Student: The target is a phage tail assembly chaperone, TAC, from the Terrabacteria group: MINDIRPKTITINLDRERHLKFDLNAFAELEEIYGDFETAMNEMTKGSIKAVRAILWAGLVHEDDSLTIKQVGSMTDMSNISYVVETISKAISEAMPKVDEKNA

The starting binder is a nanobody, numbered sequentially along its chain: EVQLVESGGGLVQPGGSLRLSCTASGMLFGVLEMGWYRQAPGNQRELAATILVSGSIKYADSVKGRFTISRDKNTVYLQMNSLKPEDTAVYYCHLEQFSSTYRIGRYWGQGTQVTVSS

In silico complex, binder last:
Amino acid sequence: MINDIRPKTITINLDRERHLKFDLNAFAELEEIYGDFETAMNEMTKGSIKAVRAILWAGLVHEDDSLTIKQVGSMTDMSNISYVVETISKAISEAMPKVDEKNA
Amino acid sequence: EVQLVESGGGLVQPGGSLRLSCTASGMLFGVLEMGWYRQAPGNQRELAATILVSGSIKYADSVKGRFTISRDKNTVYLQMNSLKPEDTAVYYCHLEQFSSTYRIGRYWGQGTQVTVSS
């Protein structure tokens, strides 16, 4: 059942409960840092810590615009990095339409 | 352009085992997940197993405990043990990734037949 009005946010538990939102502003921040969105995603999937905290920051700034990337980085460590990557990926995936592609 | 090449299907007796593999190649960016869907005649394609970019794994309830998915770089494997006639289906390699047009691209292999029959 699809609800009529629901925030397009995903909860993430860091230093406290926070809410990820990947709107156009979030994508614009990533484009500024990496040149394009695909580069940011590729770096994250390759294990780049810089990419993970930048992407996490971009998703949090809508709720707390005082955050810096370093402050966001201090909320994560090796013990929760997999949870962070999974949660970020879920939030970004829900912000985009899925399209079945024709294979080569 | 993404290509997915599956192998490992075949005919097996009930209780038997098969190992499927799929290698992804081409323009791979931000791979979100790789895995396997299956489709029996007359049915909709359904998830069998998938592994997420985080390393987390999802299984359909019908295969839990019998199938094991693993990934090595751009190759994903599905170890299928204790096979049942109900597992007879075409198994499709599946990949999702981000695209430059701010979409999630879903890609499918051509499928490999698994037949479990006496």
């Amino acid at each position: 059942m699809i609800n009529d009005i629901r925030p397009k946010t995903i909860t993430i538990n860091l230093d406290r409960e926070r809410h990820l939102k990947f709107d156009l502003n979030a994508f614009a921040e990533l484009e500024e840092i990496y040149g394009d969105f695909e580069t940011a995603m590729n770096e994250m999937t390759k294990g780049s810590i810089k990419a993970v905290r930048a992407i996490l920051w971009a998703g949090l700034v809508h709720e707390d615009d005082s955050l810096t990337i370093k402050q966001v980085g201090s909320m994560t460590d090796m013990s929760n990095i997999s949870y962070v990557v999974e949660t970020i990926s879920k939030a970004i995936s829900e912000a985009m339409p899925k399209v079945d592609e024709k294979n080569a | 352009e993404v290509q997915l090449v599956e192998s490992g299907g075949g005919l097996v007796q009930p209780g038997g085992s098969l190992r499927l593999s799929c290698t992804a190649s081409g323009m791979l960016f931000g791979v979100l997940e790789m895995g396997w869907y299956r489709q029996a005649p007359g049915n909709q394609r359904e998830l069998a197993a998938t592994i997420l970019v985080s390393g987390s794994i999802k299984y359909a309830d019908s295969v839990k405990g019998r199938f094991t998915i693993s990934r090595d770089k751009n190759t994903v494997y599905l170890q299928m043990n204790s096979l049942k006639p109900e597992d007879t289906a075409v198994y499709y390699c599946h990949l999702e990734q981000f695209s430059s047009t701010y979409r999630i691209g879903r890609y499918w292999g051509q499928g490999t037949q698994v037949t479990v029959s006496s």

Where do they meet?

Tutor: The binder's CDR3 lies against hydrophobic target residues F27, F37, M41, I92 and M96, with acidic E31 and E38 nearby. It also pairs backbone to backbone with the target's P97, V99 and E101. All structures and binding outcomes here are computed from modelled complexes, not measured.

Student: We begin with F to W at position 98, in CDR3, where F rests on target F37, M41, I92 and M96. Is binding gained or reduced?

Tutor: Reduced, in the prediction. No reliable pose emerges, so the cause is uncertain; the larger ring may not fit these surroundings. The start remains the incumbent, our best design so far.

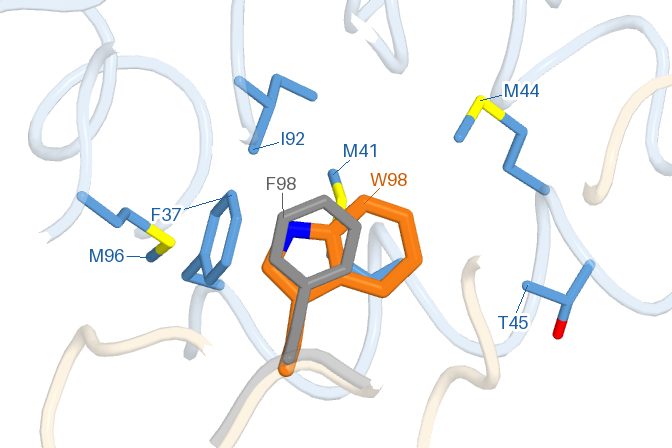
F to W at position 98 near target F37, M41, I92 and M96, with the old side chain gray, the new orange and target residues blue. Each close-up shows one of several predicted models, with close polar atoms joined by dashes; the description keeps to bonds found in a majority of the models.

Student: How does G to L at position 105 fare? This CDR3 glycine only grazes target V99 and E101.

Tutor: It is predicted to fare better and becomes the incumbent. Leucine lies against target E101, perhaps adding buried surface, while binder S54 trades its hydrogen bond to target E86 for contact with V85.

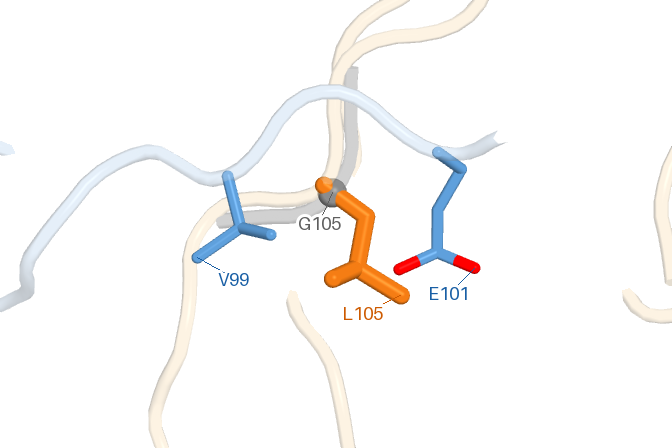
G to L at position 105, with target V99 and E101.

Student: Is R to G at position 103 bad news? That CDR3 arginine leans on target P97 and V99.

Tutor: Yes, it's predicted bad news. Glycine hardly reaches the target, and binder Y102 loses its hold on target F27 and E31. The long side chain probably helps position the loop.

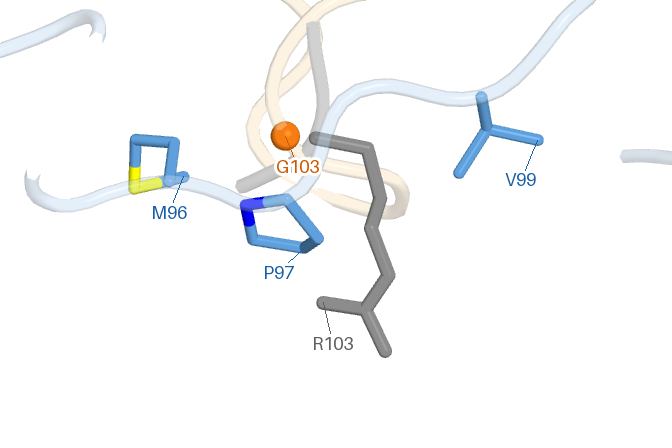
R to G at position 103, with target M96, P97 and V99.

Student: Does Q to K at position 97, a CDR3 residue without lasting target contact, strengthen the hold?

Tutor: Yes, predicted binding strengthens, and we keep it. Lysine only brushes target E38, but their opposite charges plausibly help.

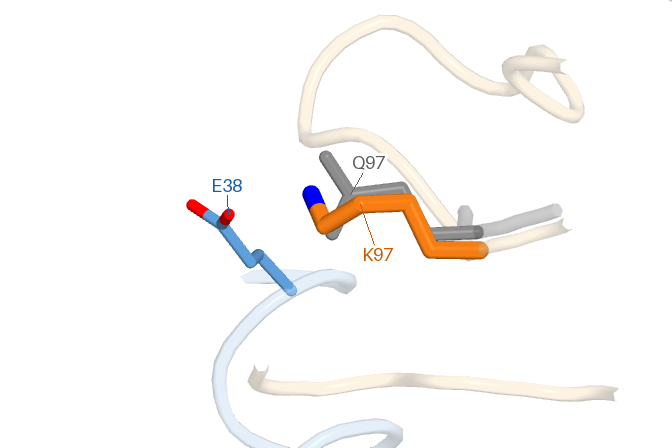
Q to K at position 97, with target E38.

Student: On this incumbent, is binding gained or reduced with F to W at position 98? F now touches target F37, M41, M44 and I92.

Tutor: Greatly reduced, as modelled. Tryptophan keeps F37 and M41 but loses M44 and I92, suggesting it seats poorly in this design.

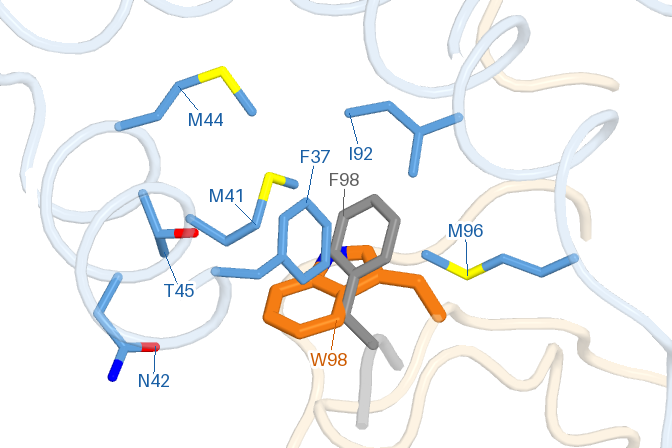
F to W at position 98, with target F37, M41, M44 and I92.

Student: How does L to N at position 32 fare with I to V at position 104? The CDR1 leucine skims target S89 and S93. The CDR3 isoleucine sits on target S93, M96 and K98, with backbone bonds to P97 and V99.

Tutor: The pair is predicted to fare better and is carried forward. Both positions keep their contacts, while binder F98 gains target S93 and M96. Smaller neighbours may let that ring settle, but neither substitution can be credited alone.

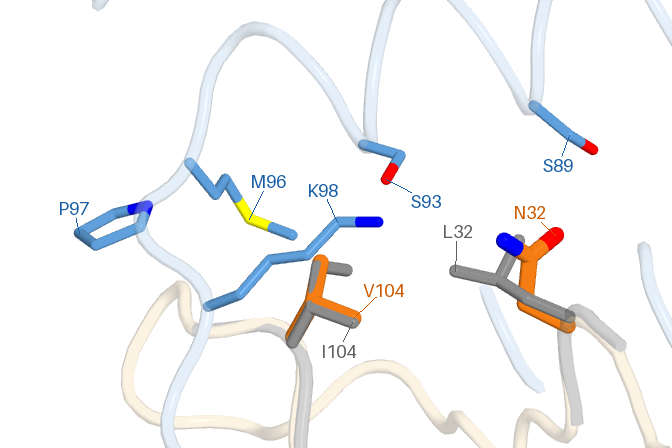
L to N at position 32 and I to V at position 104, with target S89, S93, M96 and K98.

Student: Is S to T at position 99 bad news? This CDR3 serine lightly touches target F37 and E38.

Tutor: Yes, very bad news in the prediction. Threonine's own contacts stay faint, but binder F29 and G30 lose target N42 as binder V31 moves in. The extra methyl may disturb the neighbouring CDR1.

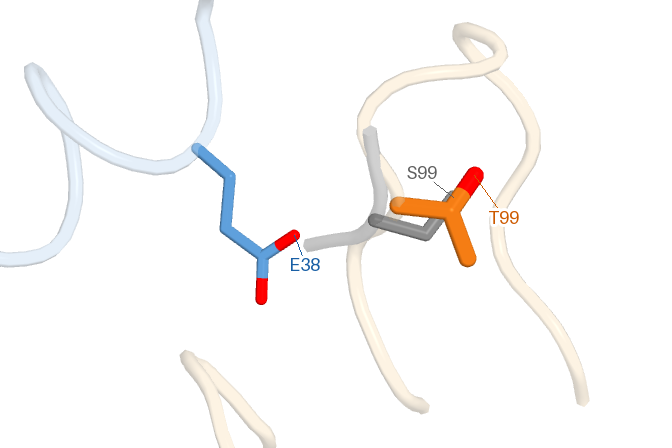
S to T at position 99, with target E38.

Student: Does F to Q at position 98, with Y to E at position 102, strengthen binding? F covers target F37, M41, I92, S93 and M96. Y, also in CDR3, covers target F27, F37 and M96 and hydrogen-bonds to E31.

Tutor: No, predicted binding gets far weaker, with no dependable pose. Polar side chains probably suit this greasy patch badly, and target E31 could repel the glutamate, but the two effects can't be separated.

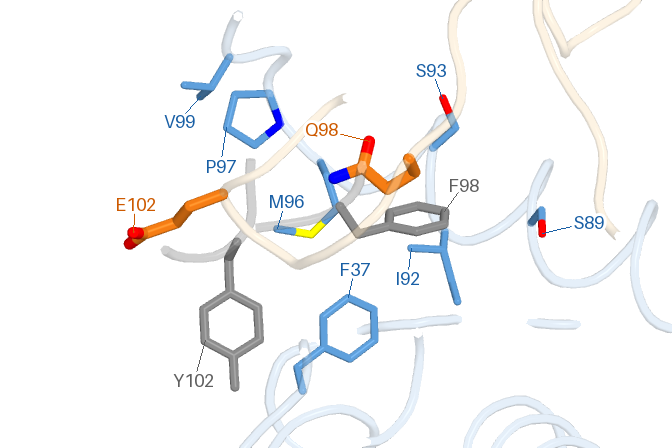
F to Q at position 98 and Y to E at position 102, with target F37, I92 and M96.

Student: Is binding gained or reduced with F to S at position 29 plus F to W at position 98? The CDR1 phenylalanine rests on target N42; the other fills the same hydrophobic patch.

Tutor: Gained, by prediction, giving a new incumbent. Binder S29 hydrogen-bonds to target E38. Binder W98 spans target F37, M41, M44, S89 and I92 and hydrogen-bonds to S93, as binder N32 now does too. Tryptophan alone lost twice, so its fit seems to depend on context, perhaps on the smaller residues at binder positions 29, 32 and 104.

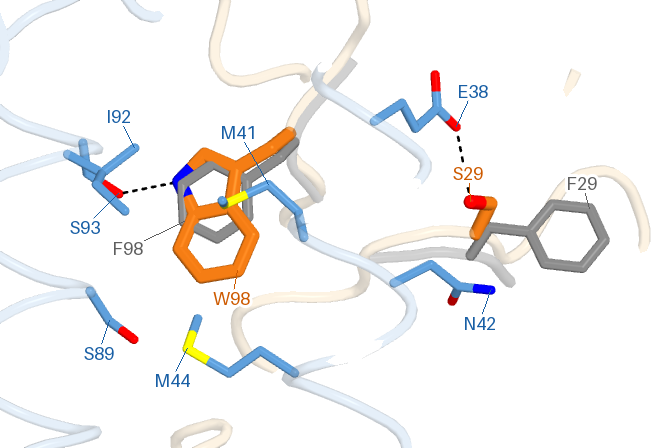
F to S at position 29 and F to W at position 98, with target E38, M41, I92 and S93.

Student: How does S to L at position 99 fare? Serine still just grazes target F37 and E38.

Tutor: It fares worse in the model. Leucine adds no contact, and binder S29 and S100 loosen their grip on target E38. As with threonine, added bulk seems to unsettle the neighbours.

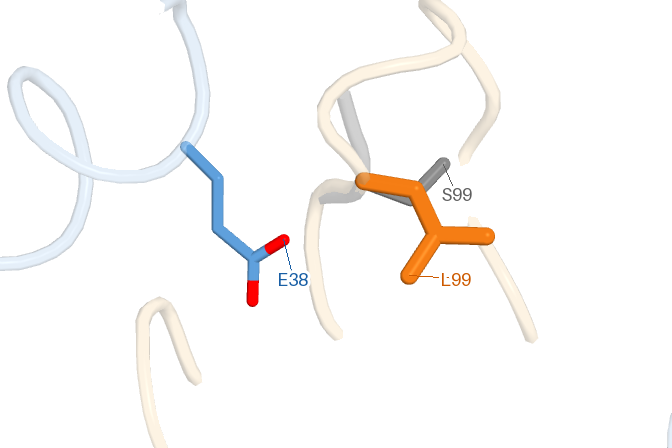
S to L at position 99, with target E38.

Student: Is Y to M at position 102, with R to L at position 103, bad news? Tyrosine contacts target F27, F37 and E31; arginine contacts target P97 and V99.

Tutor: Yes, the prediction is unfavourable. Both replacements keep the packing, but the hydrogen bond to target E31 disappears, as does binder S100's to target D36. Tyrosine's hydroxyl may matter, though either substitution could be responsible.

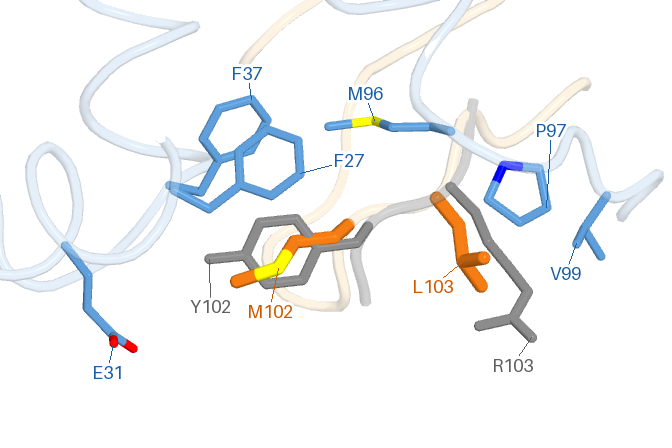
Y to M at position 102 and R to L at position 103, with target F27, E31, F37 and V99.

Student: Does L to Y at position 28, with Y to S at position 102, tighten the hold? The CDR1 leucine brushes target N42; tyrosine has those same three partners.

Tutor: No, modelled binding gets much weaker. Binder Y28 finds no stable contact, and S102 loses target F27, F37 and E31. Removing the ring is the likelier cause, though it isn't isolated.

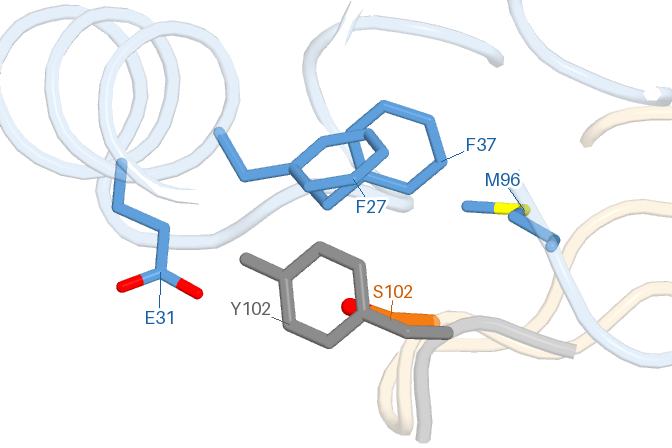
Y to S at position 102, with target F27, E31 and F37.

Student: Is binding gained or reduced with L to K at position 52 and V to D at position 104? The CDR2 leucine skims target E86; valine sits on target S93, M96 and K98.

Tutor: Reduced, according to the prediction. Lysine makes no lasting contact. Aspartate gains a salt bridge to target K98 and a hydrogen bond to S93 but loses M96, and binder N32 loses its bond to S93. Burying a charge may cost more than it returns, although lysine could contribute.

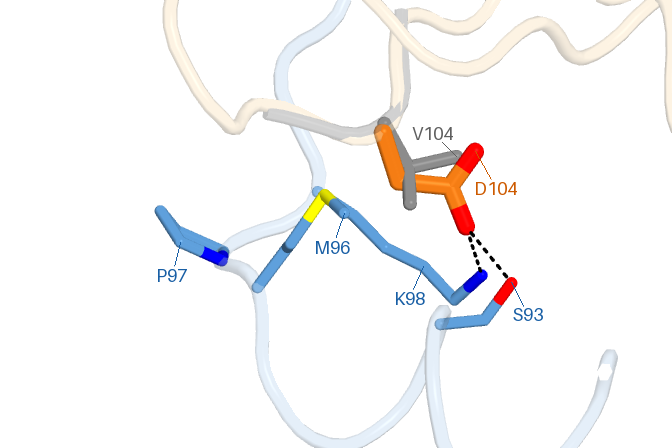
V to D at position 104, with target S93, M96 and K98.

Student: How does K to Y at position 97 fare? Lysine now forms a salt bridge with target E38.

Tutor: It is expected to fare worse. Tyrosine has no steady partner, and binder S100 loses hydrogen bonds to target D36 and E38. Positive charge seems to suit this acidic spot.

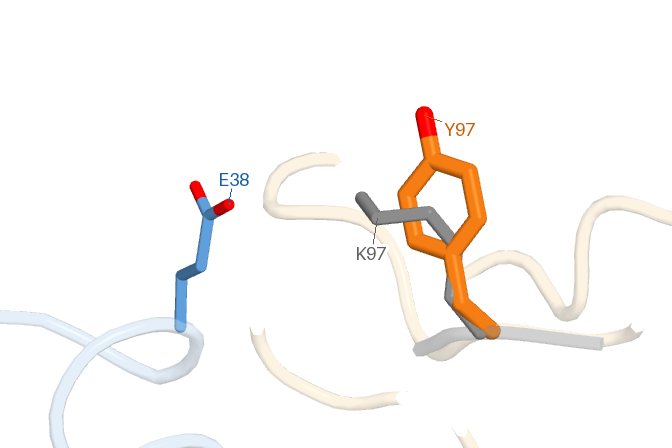
K to Y at position 97, with target E38.

Student: Is L to M at position 28, with L to A at position 52, bad news? The leucines only brush target N42 and E86, respectively.

Tutor: No, neither good nor bad in the prediction, so the incumbent stays. Methionine still brushes N42 and alanine has no steady contact; both positions look peripheral.

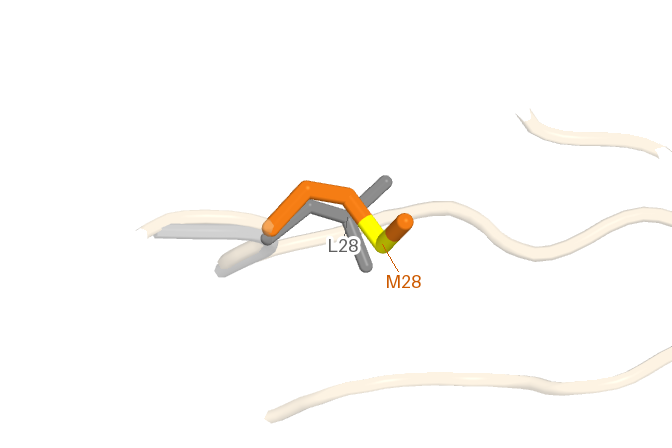
L to M at position 28, with no target residue close enough to draw.

Student: Does V to Q at position 104 strengthen binding? Valine still lies on target S93, M96 and K98.

Tutor: No, predicted binding weakens. Glutamine keeps those contacts and adds hydrogen bonds to target S93 and the M96 backbone, so contacts don't explain the loss. Like aspartate, it may pay too much for shedding water.

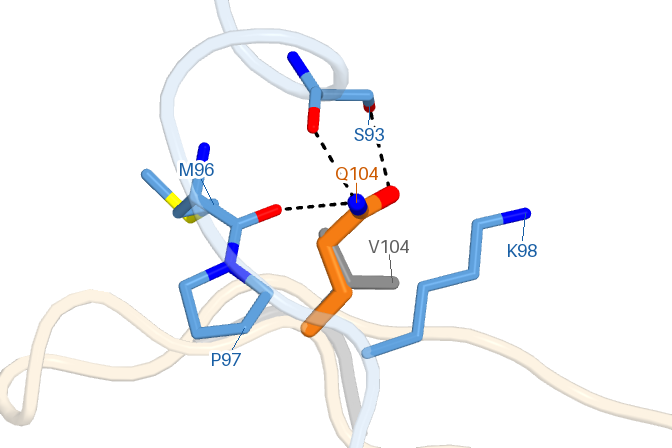
V to Q at position 104, with target S93, M96 and K98.

Student: Is binding gained or reduced with L to V at position 28, where leucine grazes target N42?

Tutor: Neither; predicted binding is about unchanged, and the incumbent stands. Valine makes no regular contact, and binder S29 loses its packing against target E38, apparently at little cost.

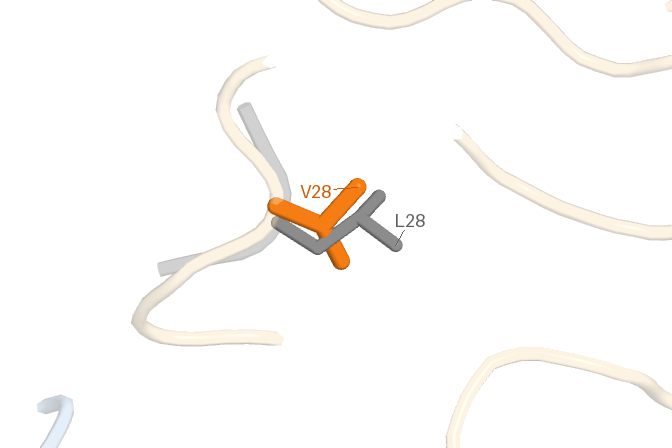
L to V at position 28, with no target residue close enough to draw.

Student: Which design is best overall?

Tutor: The incumbent from round nine, predicted to bind far better than the start, with a confidently modelled interface. It carries S29, N32, K97, W98, V104 and L105: EVQLVESGGGLVQPGGSLRLSCTASGMLSGVNEMGWYRQAPGNQRELAATILVSGSIKYADSVKGRFTISRDKNTVYLQMNSLKPEDTAVYYCHLEKWSSTYRVLRYWGQGTQVTVSS

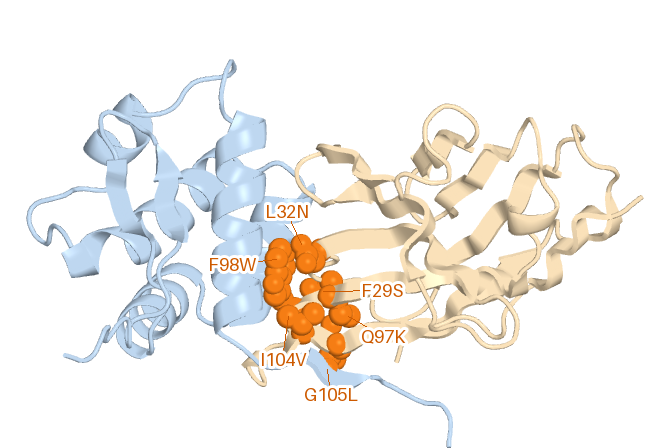
The final complex, target pale blue and binder pale orange, with side chains that differ from the start as orange spheres.

Student: What does this target want from a binder?

Tutor: The predictions favor aromatics at binder positions 98 and 102, covering target F27, F37, M41 and I92, with tyrosine at 102 also reaching target E31. Tryptophan at 98 is favored only alongside S29, in a design already carrying N32 and V104. Near target E38, they favor lysine at binder position 97 and serines at 29 and 100.

Where the backbones pair, they favor arginine at binder position 103, compact hydrophobic valine at 104 and leucine at 105. Binder positions 28 and 52 appear more tolerant. They disfavor enlarging serine 99, stripping the aromatic rings, glycine at 103, and polar side chains at 104, even ones that add hydrogen bonds.